# Side-chain fit in a minibinder against ribosomal protein uL10

The site on large ribosomal subunit protein uL10 posed a problem of mixed chemistry. Its helices presented leucine, methionine and phenylalanine side chains, while neighbouring loops carried acidic groups and exposed backbone. A binder had to cover an uneven, oily surface and also accommodate its polar border.

Target sequence: MPTPQKIEIVNELTQKFQNSSGIYFTRYSGMNVAQATELRKQFRESDVSYFVSKNTLTKIAANNAGFEDKLDELLSGQIGIAYVSGDPTAPARVIKNFEKENKNATLEVVGLVFEGEICSAEKYKELADLPSRDALLSMFVGALNQPMSKLVGTLSGAMSELSGVLTSLKENKS

Starting binder, with 64 residues and two helices: SNWIDRFLRREFAKVAEIAAEKIVEVLREVIAKGMTPDARADARRRIREIIDRAIRRVLRKIAW

Co-folded model of the target and the binder:
Amino acid sequence: MPTPQKIEIVNELTQKFQNSSGIYFTRYSGMNVAQATELRKQFRESDVSYFVSKNTLTKIAANNAGFEDKLDELLSGQIGIAYVSGDPTAPARVIKNFEKENKNATLEVVGLVFEGEICSAEKYKELADLPSRDALLSMFVGALNQPMSKLVGTLSGAMSELSGVLTSLKENKS
Amino acid sequence: SNWIDRFLRREFAKVAEIAAEKIVEVLREVIAKGMTPDARADARRRIREIIDRAIRRVLRKIAW
Repeated sequence: MPTPQKIEIVNELTQKFQNSSGIYFTRYSGMNVAQATELRKQFRESDVSYFVSKNTLTKIAANNAGFEDKLDELLSGQIGIAYVSGDPTAPARVIKNFEKENKNATLEVVGLVFEGEICSAEKYKELADLPSRDALLSMFVGALNQPMSKLVGTLSGAMSELSGVLTSLKENKS
Repeated sequence: SNWIDRFLRREFAKVAEIAAEKIVEVLREVIAKGMTPDARADARRRIREIIDRAIRRVLRKIAW
């Protein structure tokens, strides 16, 4: 029977995995205390939760959240978990910037869950360059302008033709 | 940077064609139901879902 502490940790992790917009699994080695402190600071400043948990508990939580065994092979070594419920691209930017500033540190993204789907870990570099969610929404709403305008114009044309037919029928009664 | 913006604009334009057709069908249903408060609230919810689903579909191409 698992201890109450282990059950609580697994439950907390399961909720995070189920409610996340982004989860980044990082493997680190050779990182000194100063670098680790700086990384945690940068995550905190971007509203990203970064924590370490035992890989066995993480695997259980991932299975509970519906990822099954898909993450099991990725969860080896010292794994840090960057979790966000807001902007799923924020952890990618932090990791990319940290690697640029700390070229001697070993921080590898070994697993990525983006918007609830397991993705190629190497895609984090491209996600770091994505616009914010609000910017993406604005871009898509702007892209709707042309097709919506065409459809509205088609409806207006159909109504004009109907009016013309009705008018023509009235005039023939004379 | 510029390649991501061009990719998003291109892919959003494609998906927006499909989304616009679905949005128009929702609007036709609201009109047919008489524009009741309940029908308008349901339409607003469905349109939001169409938009969210379209954006997610494009983002999946980048992440996957």

All complex structures were predictions, and every outcome was computed from their interfaces, with nothing measured. Each step was compared with the parent, the best design up to that point.

## Step 1: p.Ile51Tyr

The mutation p.Ile51Tyr was inferior by the score. In the binder's second helix, Ile51 had rested against target Phe140 and Leu144, whereas the variant could not be placed reliably. A larger ring with a polar hydroxyl probably suited this nonpolar patch poorly.

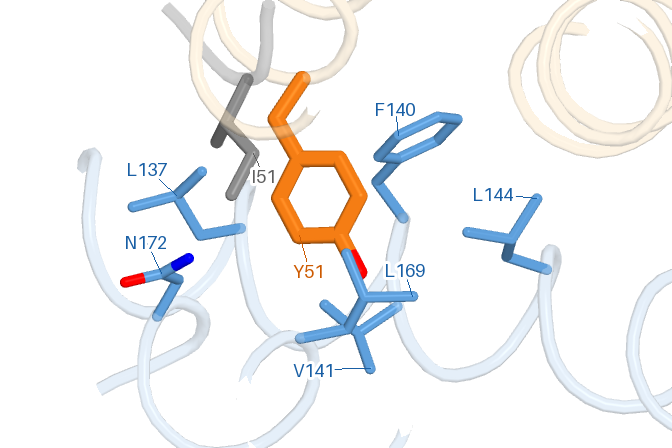
The p.Ile51Tyr site, with the old side chain gray, the new one orange and target residues blue, including Phe140 and Leu144. Here and below, any dashes link polar atoms that lie close in one sampled model; the text counts only contacts that most of the models share.

## Step 2: p.Phe12Val

In the first helix, p.Phe12Val was expected to reduce affinity sharply. Binder Phe12 had spanned target Leu136, Met139 and Phe140, and no dependable binding arrangement emerged without it. Valine is also hydrophobic, but presumably lacked the reach to cover that surface.

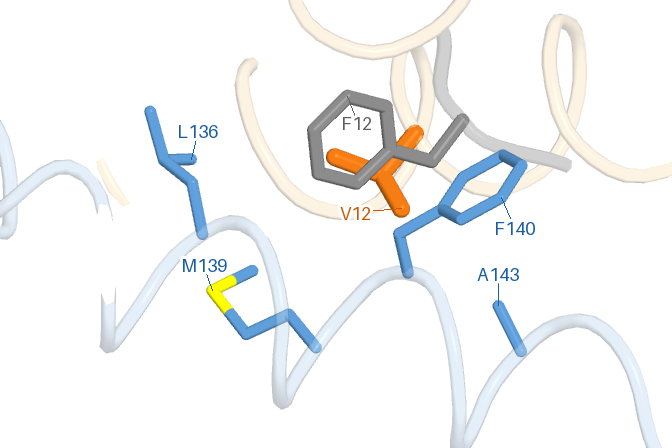
The p.Phe12Val site beside target Leu136, Met139 and Phe140.

## Step 3: p.Ala16Ile and p.Arg60Lys

Together, p.Ala16Ile and p.Arg60Lys were far inferior by the score. Binder Ala16 had nestled among target Phe140, Ala143 and Leu144, while Arg60, in the binder's second helix, had no consistent partner. Crowding at position 16 was plausible, but the variant's placement was uncertain and neither mutation was isolated.

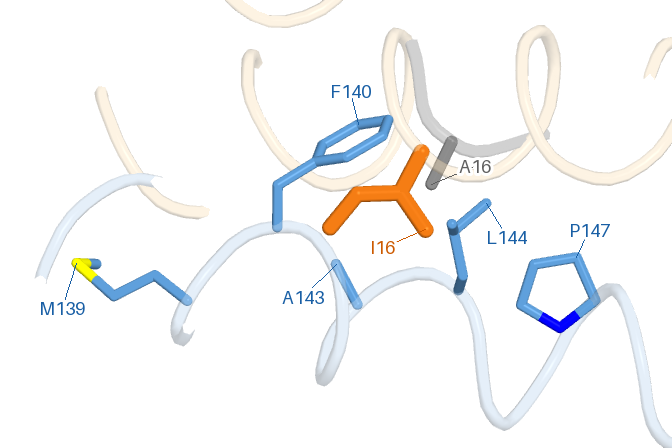
The p.Ala16Ile site, overlaid on the parent's pose, near target Phe140, Ala143 and Leu144.

## Step 4: p.Ile4Leu and p.Leu8Ala

Predicted affinity fell with p.Ile4Leu and p.Leu8Ala. Early in the binder's first helix, Ile4 had touched target Asp129, and Leu8 had met target Leu130, Pro131, Leu136 and Met139. The variant gave no trustworthy complex. Alanine may have left that hydrophobic cluster uncovered, although position 4 could also have contributed.

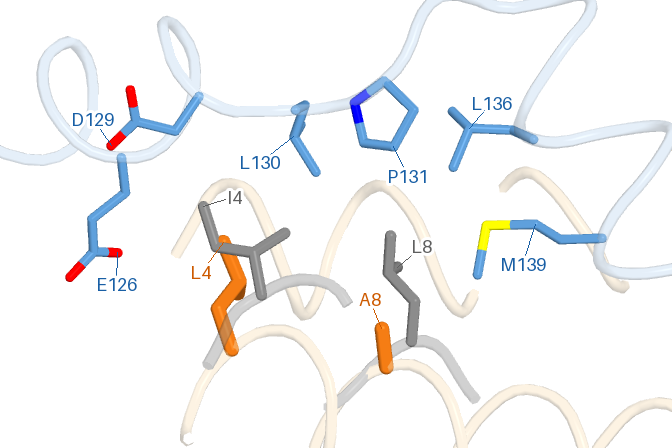
The p.Ile4Leu and p.Leu8Ala sites, overlaid on the parent's pose, near target Asp129, Leu130, Pro131 and Met139.

## Step 5: p.Arg28Ile and p.Ile51Trp

Combining p.Arg28Ile with p.Ile51Trp was expected to reduce affinity greatly. Binder Arg28, in the first helix, had only grazed target Leu155, whereas binder Ile51 had lain against target Phe140 and Leu144. The new contacts could not be established. As with tyrosine, a bulky ring at position 51 may have fitted badly, but the paired change left the cause open.

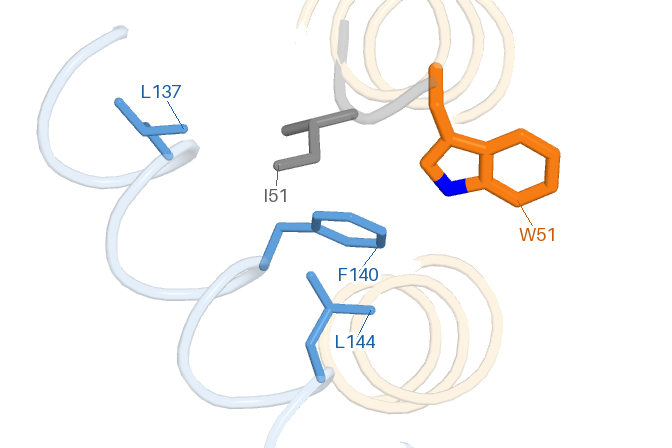
The p.Ile51Trp site, overlaid on the parent's pose, with target Leu137, Phe140 and Leu144.

## Step 6: p.Glu17Phe and p.Ala20Ile

The first-helix pair p.Glu17Phe and p.Ala20Ile proved inferior by the score. Binder Glu17 had brushed target Pro147 and Lys150, and binder Ala20 had sat against target Pro147 and Met148. Extra bulk might have held the helices apart, though the variant's geometry was too uncertain to blame either mutation.

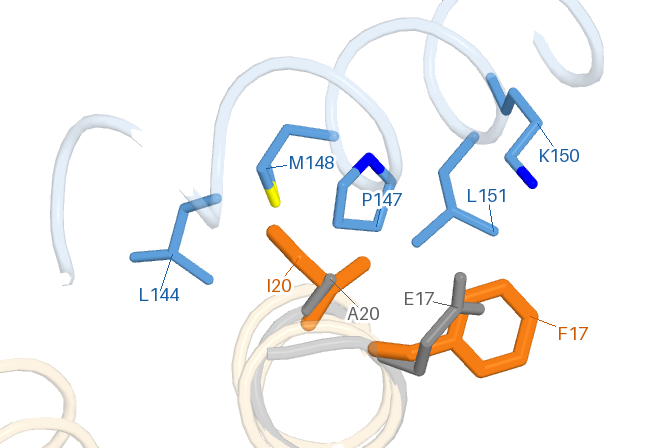
The p.Glu17Phe and p.Ala20Ile sites, overlaid on the parent's pose, near target Pro147, Met148 and Lys150.

## Step 7: p.Arg60Asn

On its own, p.Arg60Asn was expected to reduce affinity. Binder Arg60 had no persistent target contact in this parent, and the variant had no reliable placement, so contacts did not explain the result.

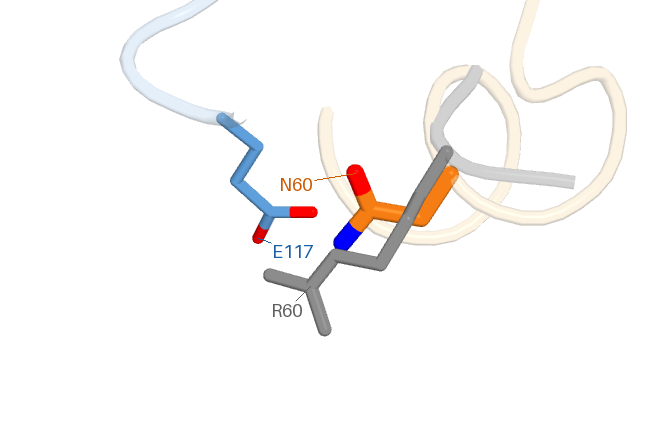
The p.Arg60Asn site, overlaid on the parent's pose, with target Glu117.

## Step 8: p.Ala16Leu

With p.Ala16Leu, the design was far inferior by the score. The methyl group of binder Ala16 had fitted against target Phe140, Ala143 and Leu144, while leucine yielded no convincing complex. This single change suggested that the position had little spare room, consistent with the earlier variant carrying isoleucine there.

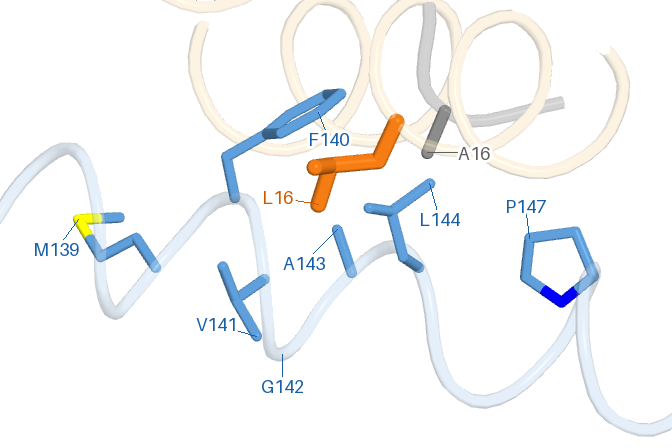
The p.Ala16Leu site, overlaid on the parent's pose, among target Phe140, Ala143 and Leu144.

## Step 9: p.Val15Glu

The mutation p.Val15Glu was expected to enhance affinity and was carried forward, replacing the starting design as parent. Both valine and glutamate at this first-helix position leaned on target Phe140, so the contacts offered no clear explanation. Glutamate may have kept its methylene groups against the ring while exposing its charge to water, and it generally favors helices more than valine does.

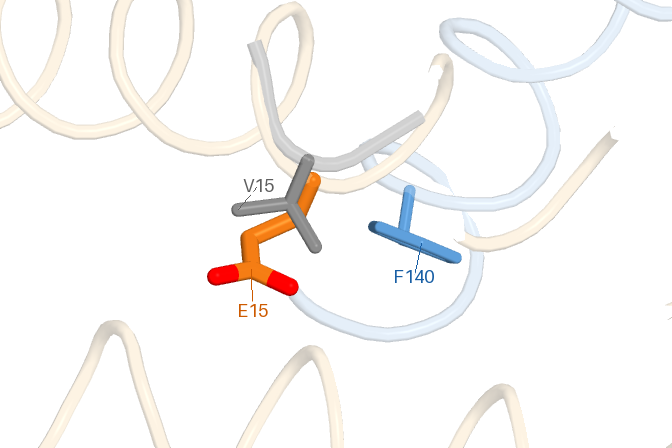
The p.Val15Glu site beside target Phe140.

## Step 10: p.Leu8Tyr

A large drop in predicted affinity followed p.Leu8Tyr. Binder Leu8 had occupied the patch formed by target Leu130, Pro131, Leu136 and Met139, but the tyrosine variant could not be positioned with confidence. Its rigid ring and hydroxyl were probably a poor match for that space.

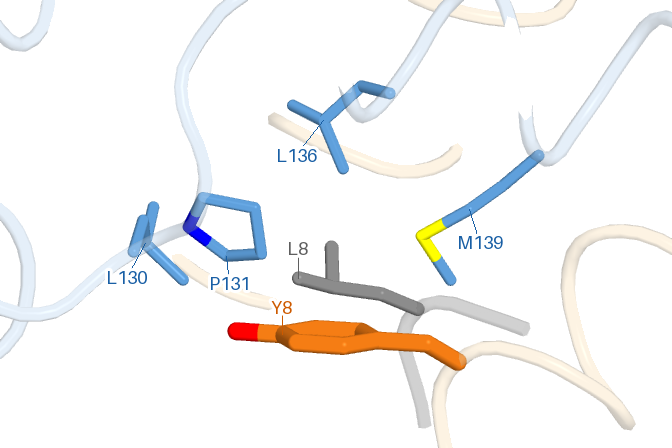
The p.Leu8Tyr site with target Leu130, Pro131, Leu136 and Met139.

## Step 11: p.Asp5Ile and p.Leu59Phe

The variant carrying p.Asp5Ile and p.Leu59Phe was inferior by the score. Binder position 5 exchanged a glancing contact with target Met139 for packing against Pro131. In the second helix, position 59 kept target Phe114 and Leu136 but traded Leu130 for Glu115.

Elsewhere, binder Leu8 lost target Leu130, binder Glu15 lost target Phe140, and the salt bridge this parent made between binder Arg60 and target Glu117 disappeared. The scattered losses suggested a shift in the binder's seating, which either mutation could have caused.

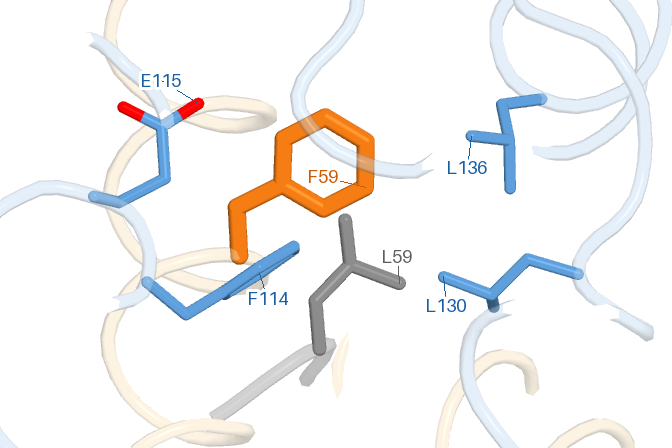
The p.Leu59Phe site with target Phe114, Glu115, Leu130 and Leu136.

## Step 12: p.Leu8Met

Introducing p.Leu8Met was expected to reduce affinity. Methionine retained target Leu130 but gave up Pro131, Leu136 and Met139. Binder Leu59 and Ala63 also lost target Leu130 and Phe114, respectively. Distant gains, including a salt bridge from binder Arg40 to target Glu161, apparently did not compensate. Alongside the alanine and tyrosine variants, this suggested that position 8 favored leucine's particular size and branching.

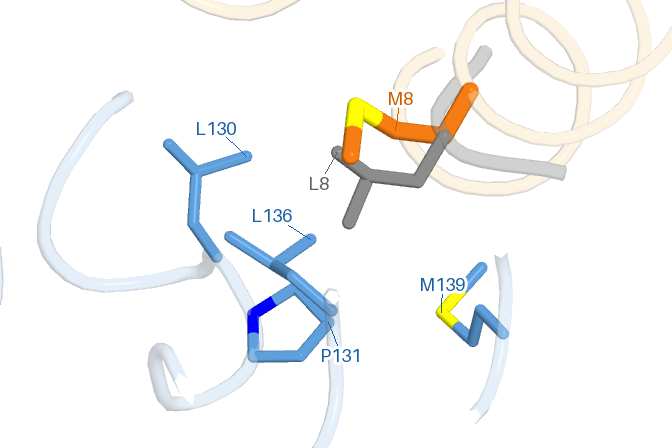
The p.Leu8Met site with target Leu130, Pro131, Leu136 and Met139.

## Step 13: p.Arg56Tyr and p.Trp64Gln

The pair p.Arg56Tyr and p.Trp64Gln was far superior by the score, and both joined Glu15 in the new parent. In the binder's second helix, Arg56 had formed a salt bridge with target Glu115. Tyrosine gave up that charge pairing but still lay against Glu115, reached target Pro88 and hydrogen-bonded to the backbone of Gly86. At the binder's terminus, Trp64 had only skimmed target Glu117 and Lys123, whereas glutamine hydrogen-bonded to Glu117.

Binder Ala63 left target Phe114 and formed a hydrogen bond between its own backbone and that of target Ser120. Binder Ile55 and Arg60 gained target Leu136 and Phe114, respectively, although binder Leu8 lost target Leu130. Neutral hydrogen-bonding groups seemed to suit the polar loops, but the credit could not be divided between the mutations.

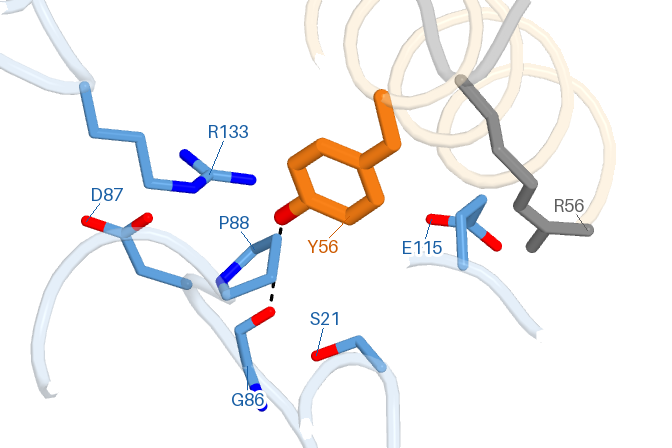
The p.Arg56Tyr site with target Gly86, Pro88 and Glu115.

## Step 14: p.Arg60His

Against this parent, p.Arg60His was expected to reduce affinity substantially. Binder Arg60 had lain along target Phe114 and Glu117, hydrogen-bonded to the Glu115 backbone and formed a salt bridge with Glu117. Histidine engaged only Glu117, through packing and a hydrogen bond.

The hydrogen bonds from binder Tyr56 and Gln64 also vanished, despite some new packing elsewhere. A shorter, mostly neutral side chain probably could not reproduce arginine's network.

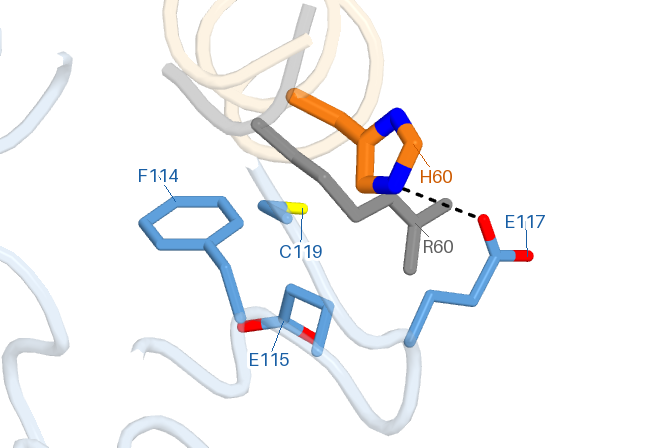
The p.Arg60His site with target Phe114, Glu115 and Glu117.

## Step 15: p.Ile4Thr and p.Arg60Ala

Pairing p.Ile4Thr with p.Arg60Ala gave a design inferior by the score. Binder position 4 remained in marginal contact with target Leu130. Binder Ala60 kept target Phe114 but lost arginine's polar interactions, and binder Tyr56 lost its bond to target Gly86. These changes pointed toward position 60, without excluding an effect of threonine.

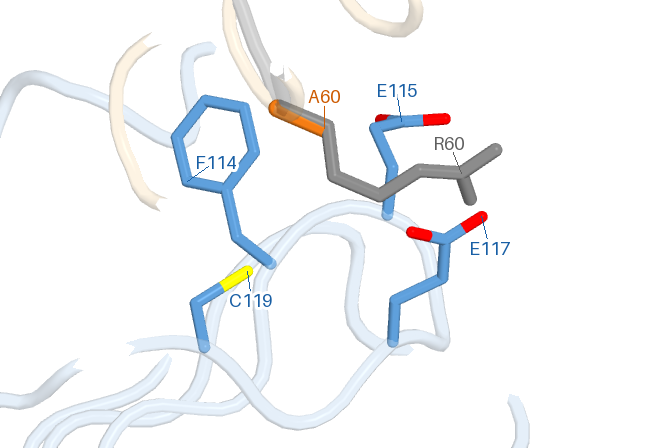
The p.Arg60Ala site with target Phe114, Glu115 and Glu117.

## Step 16: p.Arg60Tyr

Lower affinity was predicted for p.Arg60Tyr. The ring contacted target Phe114, Glu117 and Cys119, but supplied neither arginine's salt bridge nor its backbone hydrogen bond. Binder Gln64 lost its bond to target Glu117, and binder Ile55 lost target Leu136. Added packing, here and elsewhere, apparently could not replace a long, positive side chain beside the acidic loop.

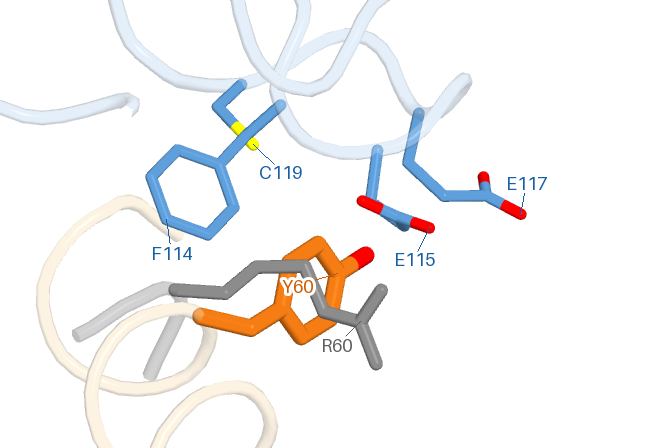
The p.Arg60Tyr site with target Phe114, Glu117 and Cys119.

## The design with p.Val15Glu, p.Arg56Tyr and p.Trp64Gln

The variant from step 13 ranked best overall. It was far superior to the start by the score, and its interface was predicted with confidence.

Final sequence: SNWIDRFLRREFAKEAEIAAEKIVEVLREVIAKGMTPDARADARRRIREIIDRAIYRVLRKIAQ

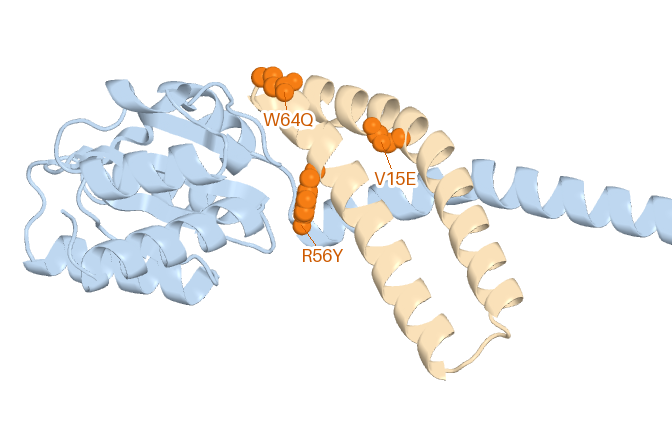
The whole final complex, with the target pale blue, the binder pale orange and side chains differing from the start as orange spheres.

## What the predictions favored

The predictions favored a closely fitted hydrophobic face. Binder Leu8 and Phe12 covered the region around target Met139, while small Ala16 and aliphatic Ile51 met target Phe140 and Leu144. Binder Ala20 and Leu59 extended this face but were changed only in pairs, and Ile23, Val24 and Ile55 contributed without being varied.

At the polar border, the preferred binder combined Tyr56 against target Gly86 and Pro88 with Arg60 and Gln64 at target Glu117. Glutamate was also preferred to valine at binder position 15. The computed outcomes argued against enlarging binder Ala16, shrinking Phe12, reshaping Leu8, placing large aromatic rings at position 51 or replacing Arg60.